# Nanobody design against a Treponema phosphotransferase IIA component

Target sequence: MVLQQIFSENTIIMNLESESKDELFHEMVQKIVDACPAVDRKAALESLFSREEKMTTGIVYQVAIPHGVMDSIDTACGAVGISKKGIEYGSLDGNAVHYVFMFLFSADDNSGHLKALKELSCLLQKPDFTRKLSDASSPKEVLSLLRDTE

Starting nanobody (VHH): QVQLVESGGGLVQAGGSLRLSCTASGRDFSSYDMAWFRQAPGKERDRVSAIFVLFKFIWYHDSVKGRFTISRDNAKNTVYLQMNSLKPEDTAVYYCAAFNFTDDSSPEEDYYWGQGTQVTVSS

This is the structural model for those sequences.
Amino acid sequence: MVLQQIFSENTIIMNLESESKDELFHEMVQKIVDACPAVDRKAALESLFSREEKMTTGIVYQVAIPHGVMDSIDTACGAVGISKKGIEYGSLDGNAVHYVFMFLFSADDNSGHLKALKELSCLLQKPDFTRKLSDASSPKEVLSLLRDTE
Amino acid sequence: QVQLVESGGGLVQAGGSLRLSCTASGRDFSSYDMAWFRQAPGKERDRVSAIFVLFKFIWYHDSVKGRFTISRDNAKNTVYLQMNSLKPEDTAVYYCAAFNFTDDSSPEEDYYWGQGTQVTVSS
Repeated sequence: MVLQQIFSENTIIMNLESESKDELFHEMVQKIVDACPAVDRKAALESLFSREEKMTTGIVYQVAIPHGVMDSIDTACGAVGISKKGIEYGSLDGNAVHYVFMFLFSADDNSGHLKALKELSCLLQKPDFTRKLSDASSPKEVLSLLRDTE
Repeated sequence: QVQLVESGGGLVQAGGSLRLSCTASGRDFSSYDMAWFRQAPGKERDRVSAIFVLFKFIWYHDSVKGRFTISRDNAKNTVYLQMNSLKPEDTAVYYCAAFNFTDDSSPEEDYYWGQGTQVTVSS
């Protein structure tokens, strides 16, 4: 399970305070840097914004999957954020984003990159997944929901 | 390295229907996300609909939701846009595009574009 290697209790934010994409990237990158000190904040933000400029990663289900690739890390890092109030993200479906899965991938691990996004895609296709995220009461509970990719 | 050719455009009366086709040549058609865009004279190119392979998700712009249907046939390397209940506001050149949601190699536009097909809806 690649997702459980990327996320930890320390990188799960139960209620995001951000209201915009820019605030959100700074809020979540701070959480990643606190848990993964090898991650350079400025480089992470540059990678995430550069990818997001290509095409919004807010697609459907009130979900966004901001991601980027970094040369300076050996192991993928990430954060999960839940927003009760919603974030003005610029999603394709025009809806506010409530569930954010942020990834920073190692440039040296292309297979892990695709595998992580495929595992997340499988979870998102489950009919109750986002409801269970919004009902979760702790980071540990959120992390347990990421285990079942079947 | 995919090449796209659209067809099926034409002149139609309001309330009518057209089906656009976009045939791809090149490799790995089934792995590309596909979209339809349109551009009216003097306006910017706008996304109309998309199929995302990874998410198995189909998106429609609100202005066409319920009237247009995107679909793909991987055996024929073809994506379709069925356009029903056409309005004069739908008049545009329609472009097929291929892209990869997961491709992080470039921050700028890295769509592969077709040449476009004209759709004209008369009142």

The target was the mannitol/fructose-specific phosphotransferase system IIA component (Ntr-type) from Treponema. Its site combined hydrophobic loop residues (Met55, Ile59, Val60, Ile65, Leu92), His67 on a strand, and helical surfaces bearing Arg51, Lys54 and the stretch from His113 to Gln125. The binder approached through CDR2 (including positions 52–59) and CDR3 (including 99–111). Numbering is sequential along each chain and follows no antibody scheme.

All structures were computed, as was every effect on binding; nothing was measured. Each round modified the current lead, initially the starting nanobody, and substitutions were kept only where stated.

Round 1. F55I, D104F and Y111T were made together. Binder Phe55 had rested against target Ile59, Ile65, Ser121 and Leu124, and Tyr111 had grazed target Met55. Binder Asp104 had formed a salt bridge to Arg51, hydrogen-bonded to His67 and His113, and touched Val69. The changes greatly decreased the binder's predicted affinity. No reliable bound arrangement emerged, so contacts could not show which substitution was responsible.

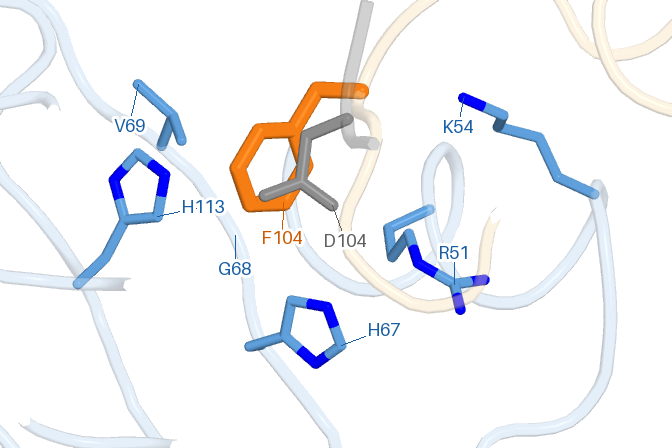
D104F is shown near target Arg51, His67 and His113, with the old side chain gray, the new one orange and target residues blue. Dashes in these pictures mark polar contacts in a single prediction; a bond that most other predictions lack is treated as absent in the text.

Round 2. F55M and F57V replaced two CDR2 rings, Phe55 in its largely hydrophobic patch and Phe57 against target Ile59 and Val60. In this model, the pair appeared to leave the binder worse at binding. Val57 kept both neighbors, but binder Met55 reached only Ile59, so reduced packing at position 55 may have contributed.

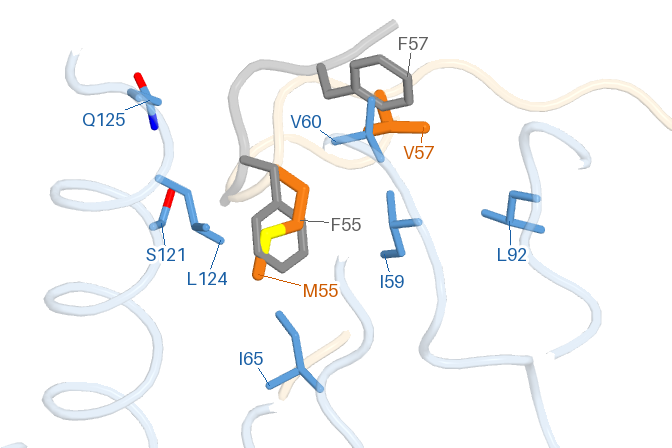
F55M and F57V are shown with target Ile59, Val60, Ile65 and Leu124.

Round 3. L54I was paired with F57V. Binder Leu54 had contacted target Leu117, Lys118 and Ser121, with a backbone hydrogen bond to Ser121, while Phe57 had covered Ile59 and Val60. The pair made predicted binding little different, and the current lead stayed. Ile54 lost only the packing against Ser121, and Val57 traded target Ile59 for Tyr61. These nonpolar replacements probably preserved a comparable fit.

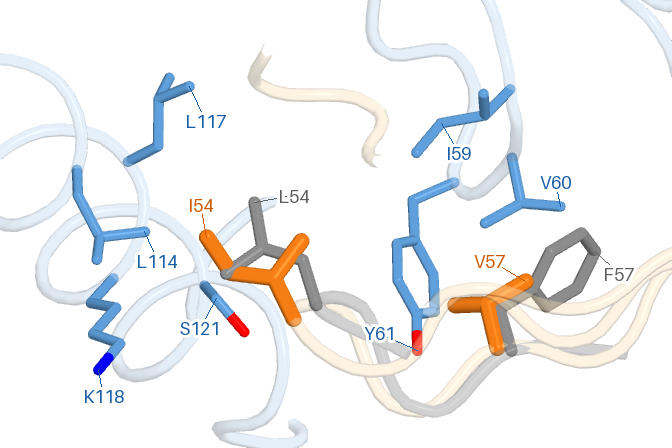
L54I and F57V are shown with target Val60, Tyr61, Leu117 and Lys118.

Round 4. F52T and F99P removed two binder rings that had lain against target Met55, with Phe52 also meeting Ile59 and Leu92. The change seemed to hurt modelled binding badly, and the binder could not be placed with confidence. Lost hydrophobic surface or a proline constraint on the CDR3 backbone were both plausible causes.

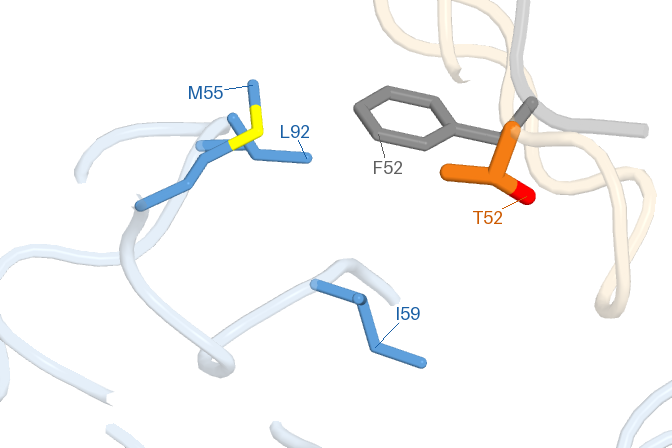
F52T is shown with target Met55, Ile59 and Leu92.

Round 5. F55M, T102A and D110F spanned both binder loops. Phe55 had occupied the patch around target Ile65, Thr102 had touched Leu117, and Asp110 had formed a salt bridge with Lys54. Scoring suggested far better binding, and this design became the current lead. Binder Met55 met Ile65 and Ser121, Ala102 made a backbone hydrogen bond to His113, and Phe110 lay across target Arg51, Lys54 and Met55. Binder Phe101 gained a backbone hydrogen bond to His67, while Asp104 lost its salt bridge. Arginine and lysine have long nonpolar stems, which may have suited the new ring, although no substitution was tested alone.

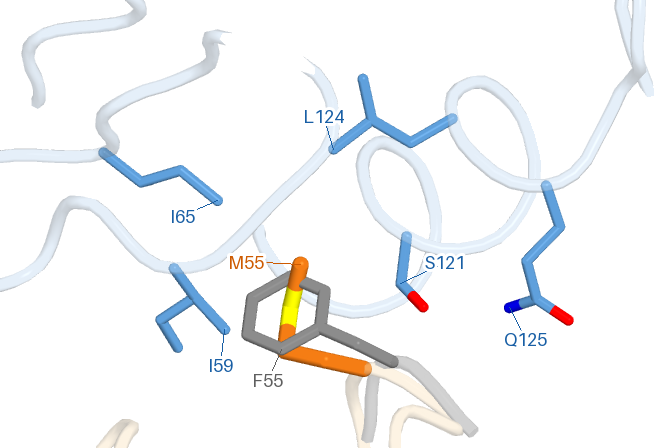
F55M is shown with target Ile59, Ile65, Ser121 and Leu124.

Round 6. S106G, F110Y and Y111L altered CDR3. Binder Ser106 had made a backbone hydrogen bond to target Lys54, Phe110 had covered target Arg51, Lys54 and Met55, and Tyr111 had brushed the last two. The changes sharply decreased computed affinity. Gly106 kept the backbone bond, but Tyr110 only grazed target Met55 and Leu111 found no lasting contact. The added hydroxyl or a more flexible loop may have displaced the ring.

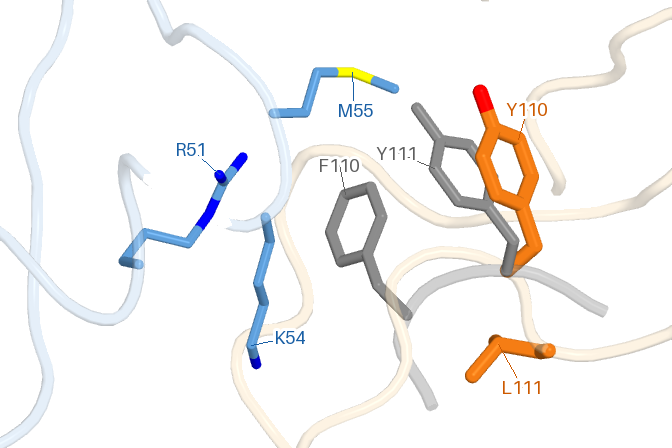
F110Y and Y111L are shown with target Arg51, Lys54 and Met55.

Round 7. W59I, F101Q and F110I replaced three binder aromatics. Trp59 had leaned on target Leu92 and hydrogen-bonded to its backbone. Phe101 had contacted Thr57, Ile59 and His67, with backbone bonds to Arg51 and His67, and Phe110 had covered the Lys54 patch. In this model, the binder appeared far worse at binding. Ile59 of the binder touched Leu92 without the hydrogen bond, Gln101 kept only the backbone bond to His67, and Ile110 reached only Lys54. Smaller or more polar side chains probably could not replace the broad ring surfaces.

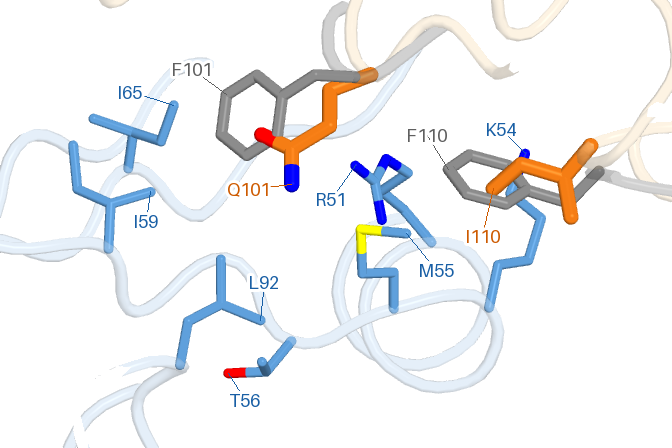
F101Q and F110I are shown with target Arg51, Lys54, Met55 and Ile59.

Round 8. L54K came with S106T. Binder Leu54 had rested on target Leu117 and Lys118 with a backbone bond to Ser121, and Ser106 had a backbone bond to Lys54. The pair made predicted binding much weaker. Binder Lys54 had only a backbone bond to Gln125, and Thr106 scarcely reached target Lys54. A positive charge likely fitted poorly beside target Leu117 and Lys118, though the CDR3 substitution may also have mattered.

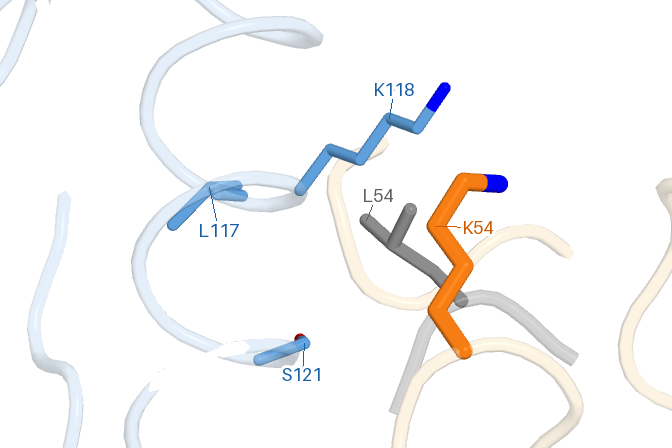
L54K is shown with target Leu117, Lys118 and Ser121.

Round 9. L54D and F110L changed the binder leucine against target Leu117 and Lys118 and the ring over target Arg51, Lys54 and Met55. The change seemed to hurt computed binding severely. Asp54 formed a salt bridge with Lys118 and a backbone bond to Gln125 but lost the packing, while Leu110 no longer reached Arg51. Together with round 8, this suggested that nonpolar contact served position 54 better than either charge.

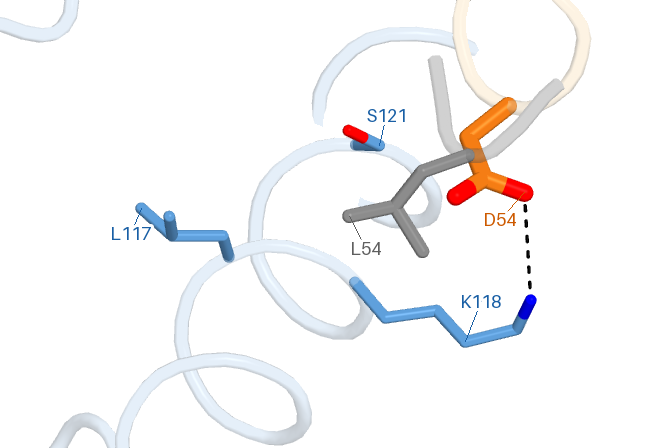
L54D is shown with target Leu117, Lys118 and Ser121.

Round 10. L54I and F57V were tried again, with binder Leu54 still on target Leu117 and Lys118, and Phe57 on Ile59 and Val60. Scoring suggested better binding, and both entered the current lead. Ile54 retained the leucine's contacts, including the backbone bond to Ser121, and Val57 touched only Val60. The contacts did not explain the gain. Since the pair had been neutral in round 3, its value apparently depended on the substitutions from round 5.

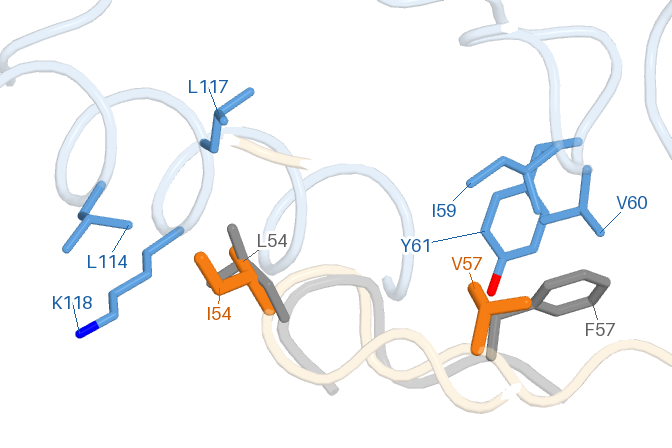
L54I and F57V are shown with target Ile59, Val60, Leu117 and Lys118.

Round 11. K56R, F110W and Y111H were combined. Binder Lys56 had touched target Gln125, Phe110 had covered the Lys54 patch, and Tyr111 had skimmed it. The changes greatly decreased expected affinity. Arg56 still met Gln125, but Trp110 kept only target Met55, His111 had no stable partner, and binder Phe101 lost Ile59 and Ile65. The bulkier indole may have shifted CDR3.

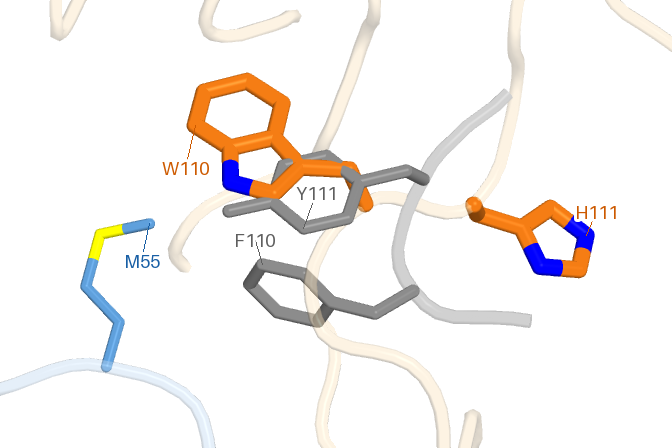
F110W and Y111H are shown near target Met55, with the old binder laid onto the new pose.

Round 12. A102F and D104L altered the middle of CDR3. Binder Ala102 had lightly touched target His67, Leu114 and Leu117, and Asp104 by now had no persistent contact. In this model, the pair appeared to leave the binder better at binding, and it joined the current lead. Phe102 settled against target Ile65, His67 and Leu117, and Leu104 against Phe105 and His113. Binder Asp103 gained contact with Arg51 and a backbone bond to His67. The larger hydrophobic side chains probably filled underused space.

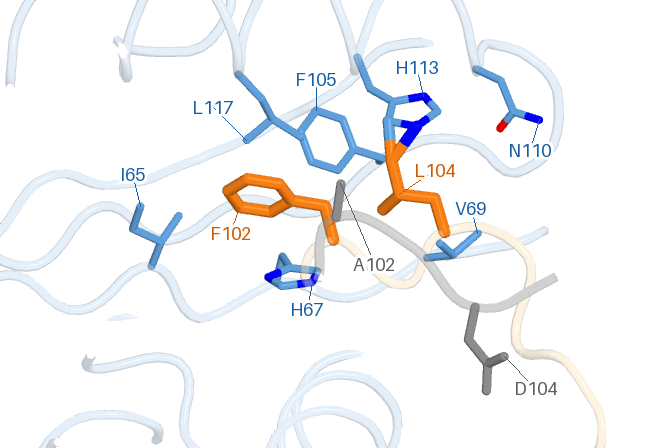
A102F and D104L are shown with target Ile65, His67, Phe105 and His113, with the old binder laid onto the new pose.

Round 13. F101L, F102N and F110Y changed three binder phenylalanines. Phe101 had lain on target Met55, Thr57 and Ile59, Phe102 on Ile65, His67 and Leu117, and Phe110 on the Lys54 patch. Scoring suggested much poorer binding. Leu101 made only glancing contacts, Asn102 moved to target His113 and Leu114, and binder Asp103 lost its salt bridge to Lys54. Tyr110 still touched Arg51 and Lys54 and hydrogen-bonded to Arg51, so the missing rings at 101 and 102 seemed the likelier cause.

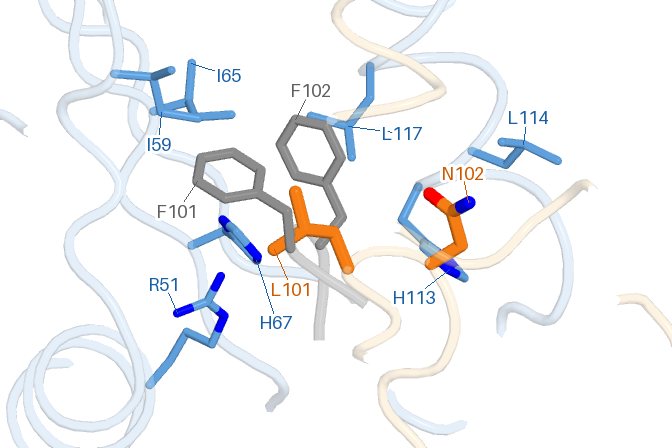
F101L and F102N are shown with target Ile59, Ile65, His67 and Leu117.

Round 14. F52L, I54M and K56F altered CDR2. Binder Phe52 had contacted target Met55, Ile59 and Leu92, Ile54 had met Lys118 and Ser121, and Lys56 had touched Gln125. The set made predicted binding weaker. Met54 added target Leu114 and Leu117, and Phe56 kept Gln125, but Leu52 hardly reached its former partners and binder Asp103 lost its salt bridge. Extra helix contact apparently did not offset these losses.

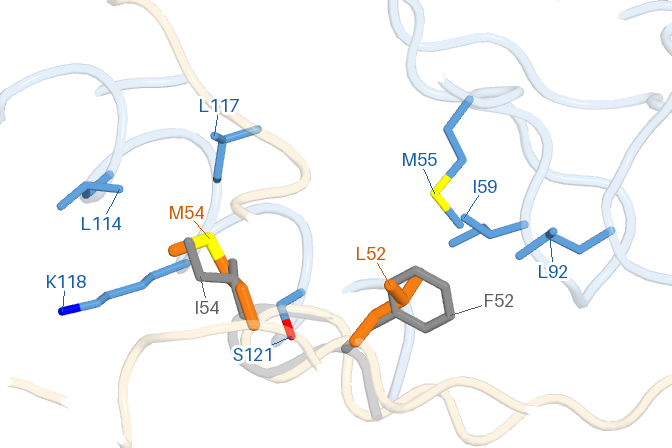
F52L and I54M are shown with target Met55, Leu92, Leu117 and Lys118.

Round 15. M55I was paired with W59Q. Binder Met55 had touched target Ile65, and Trp59 had both packed against and hydrogen-bonded to Leu92. The change seemed to hurt modelled binding. Ile55 shifted to target Ile59, which binder Phe52 no longer touched, and Gln59 met Leu92 without the hydrogen bond. The rigid indole may have positioned that bond better than a flexible amide could.

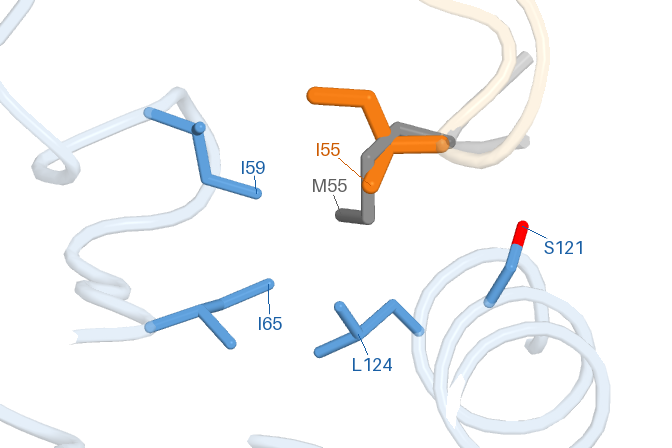
M55I is shown with target Ile59, Ile65, Ser121 and Leu124.

The best design overall came from round 12 and carried L54I, F55M, F57V, T102F, D104L and D110F. It was predicted to bind far better than the start, with a confidently modelled interface.

Final sequence: QVQLVESGGGLVQAGGSLRLSCTASGRDFSSYDMAWFRQAPGKERDRVSAIFVIMKVIWYHDSVKGRFTISRDNAKNTVYLQMNSLKPEDTAVYYCAAFNFFDLSSPEEFYYWGQGTQVTVSS

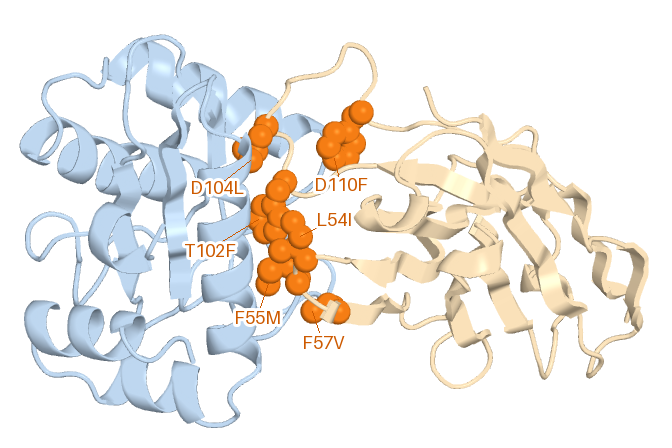
The final complex is shown with the target pale blue, the binder pale orange and side chains that differ from the start as orange spheres.

The predictions favored a largely hydrophobic binder surface, although substitutions always came in groups and single-position preferences remained inferences. In CDR3, they favored phenylalanine at 101 over target Met55, Thr57 and Ile59, at 102 against Ile65, His67 and Leu117, and at 110 across target Arg51, Lys54 and Met55. Binder Leu104 reached target Phe105 and His113, while Asp103 supplied a salt bridge to Lys54. In CDR2, they favored aromatic Phe52 and Trp59 around target Leu92, with nonpolar Ile54, Met55 and Val57 facing target Lys118, Ile65 and Val60, respectively.

The predictions disfavored designs with either charge at binder position 54, or without the rings at 52, 59 or 101. Every design that exchanged binder Phe110 for tyrosine, tryptophan, leucine or isoleucine also had far weaker predicted binding.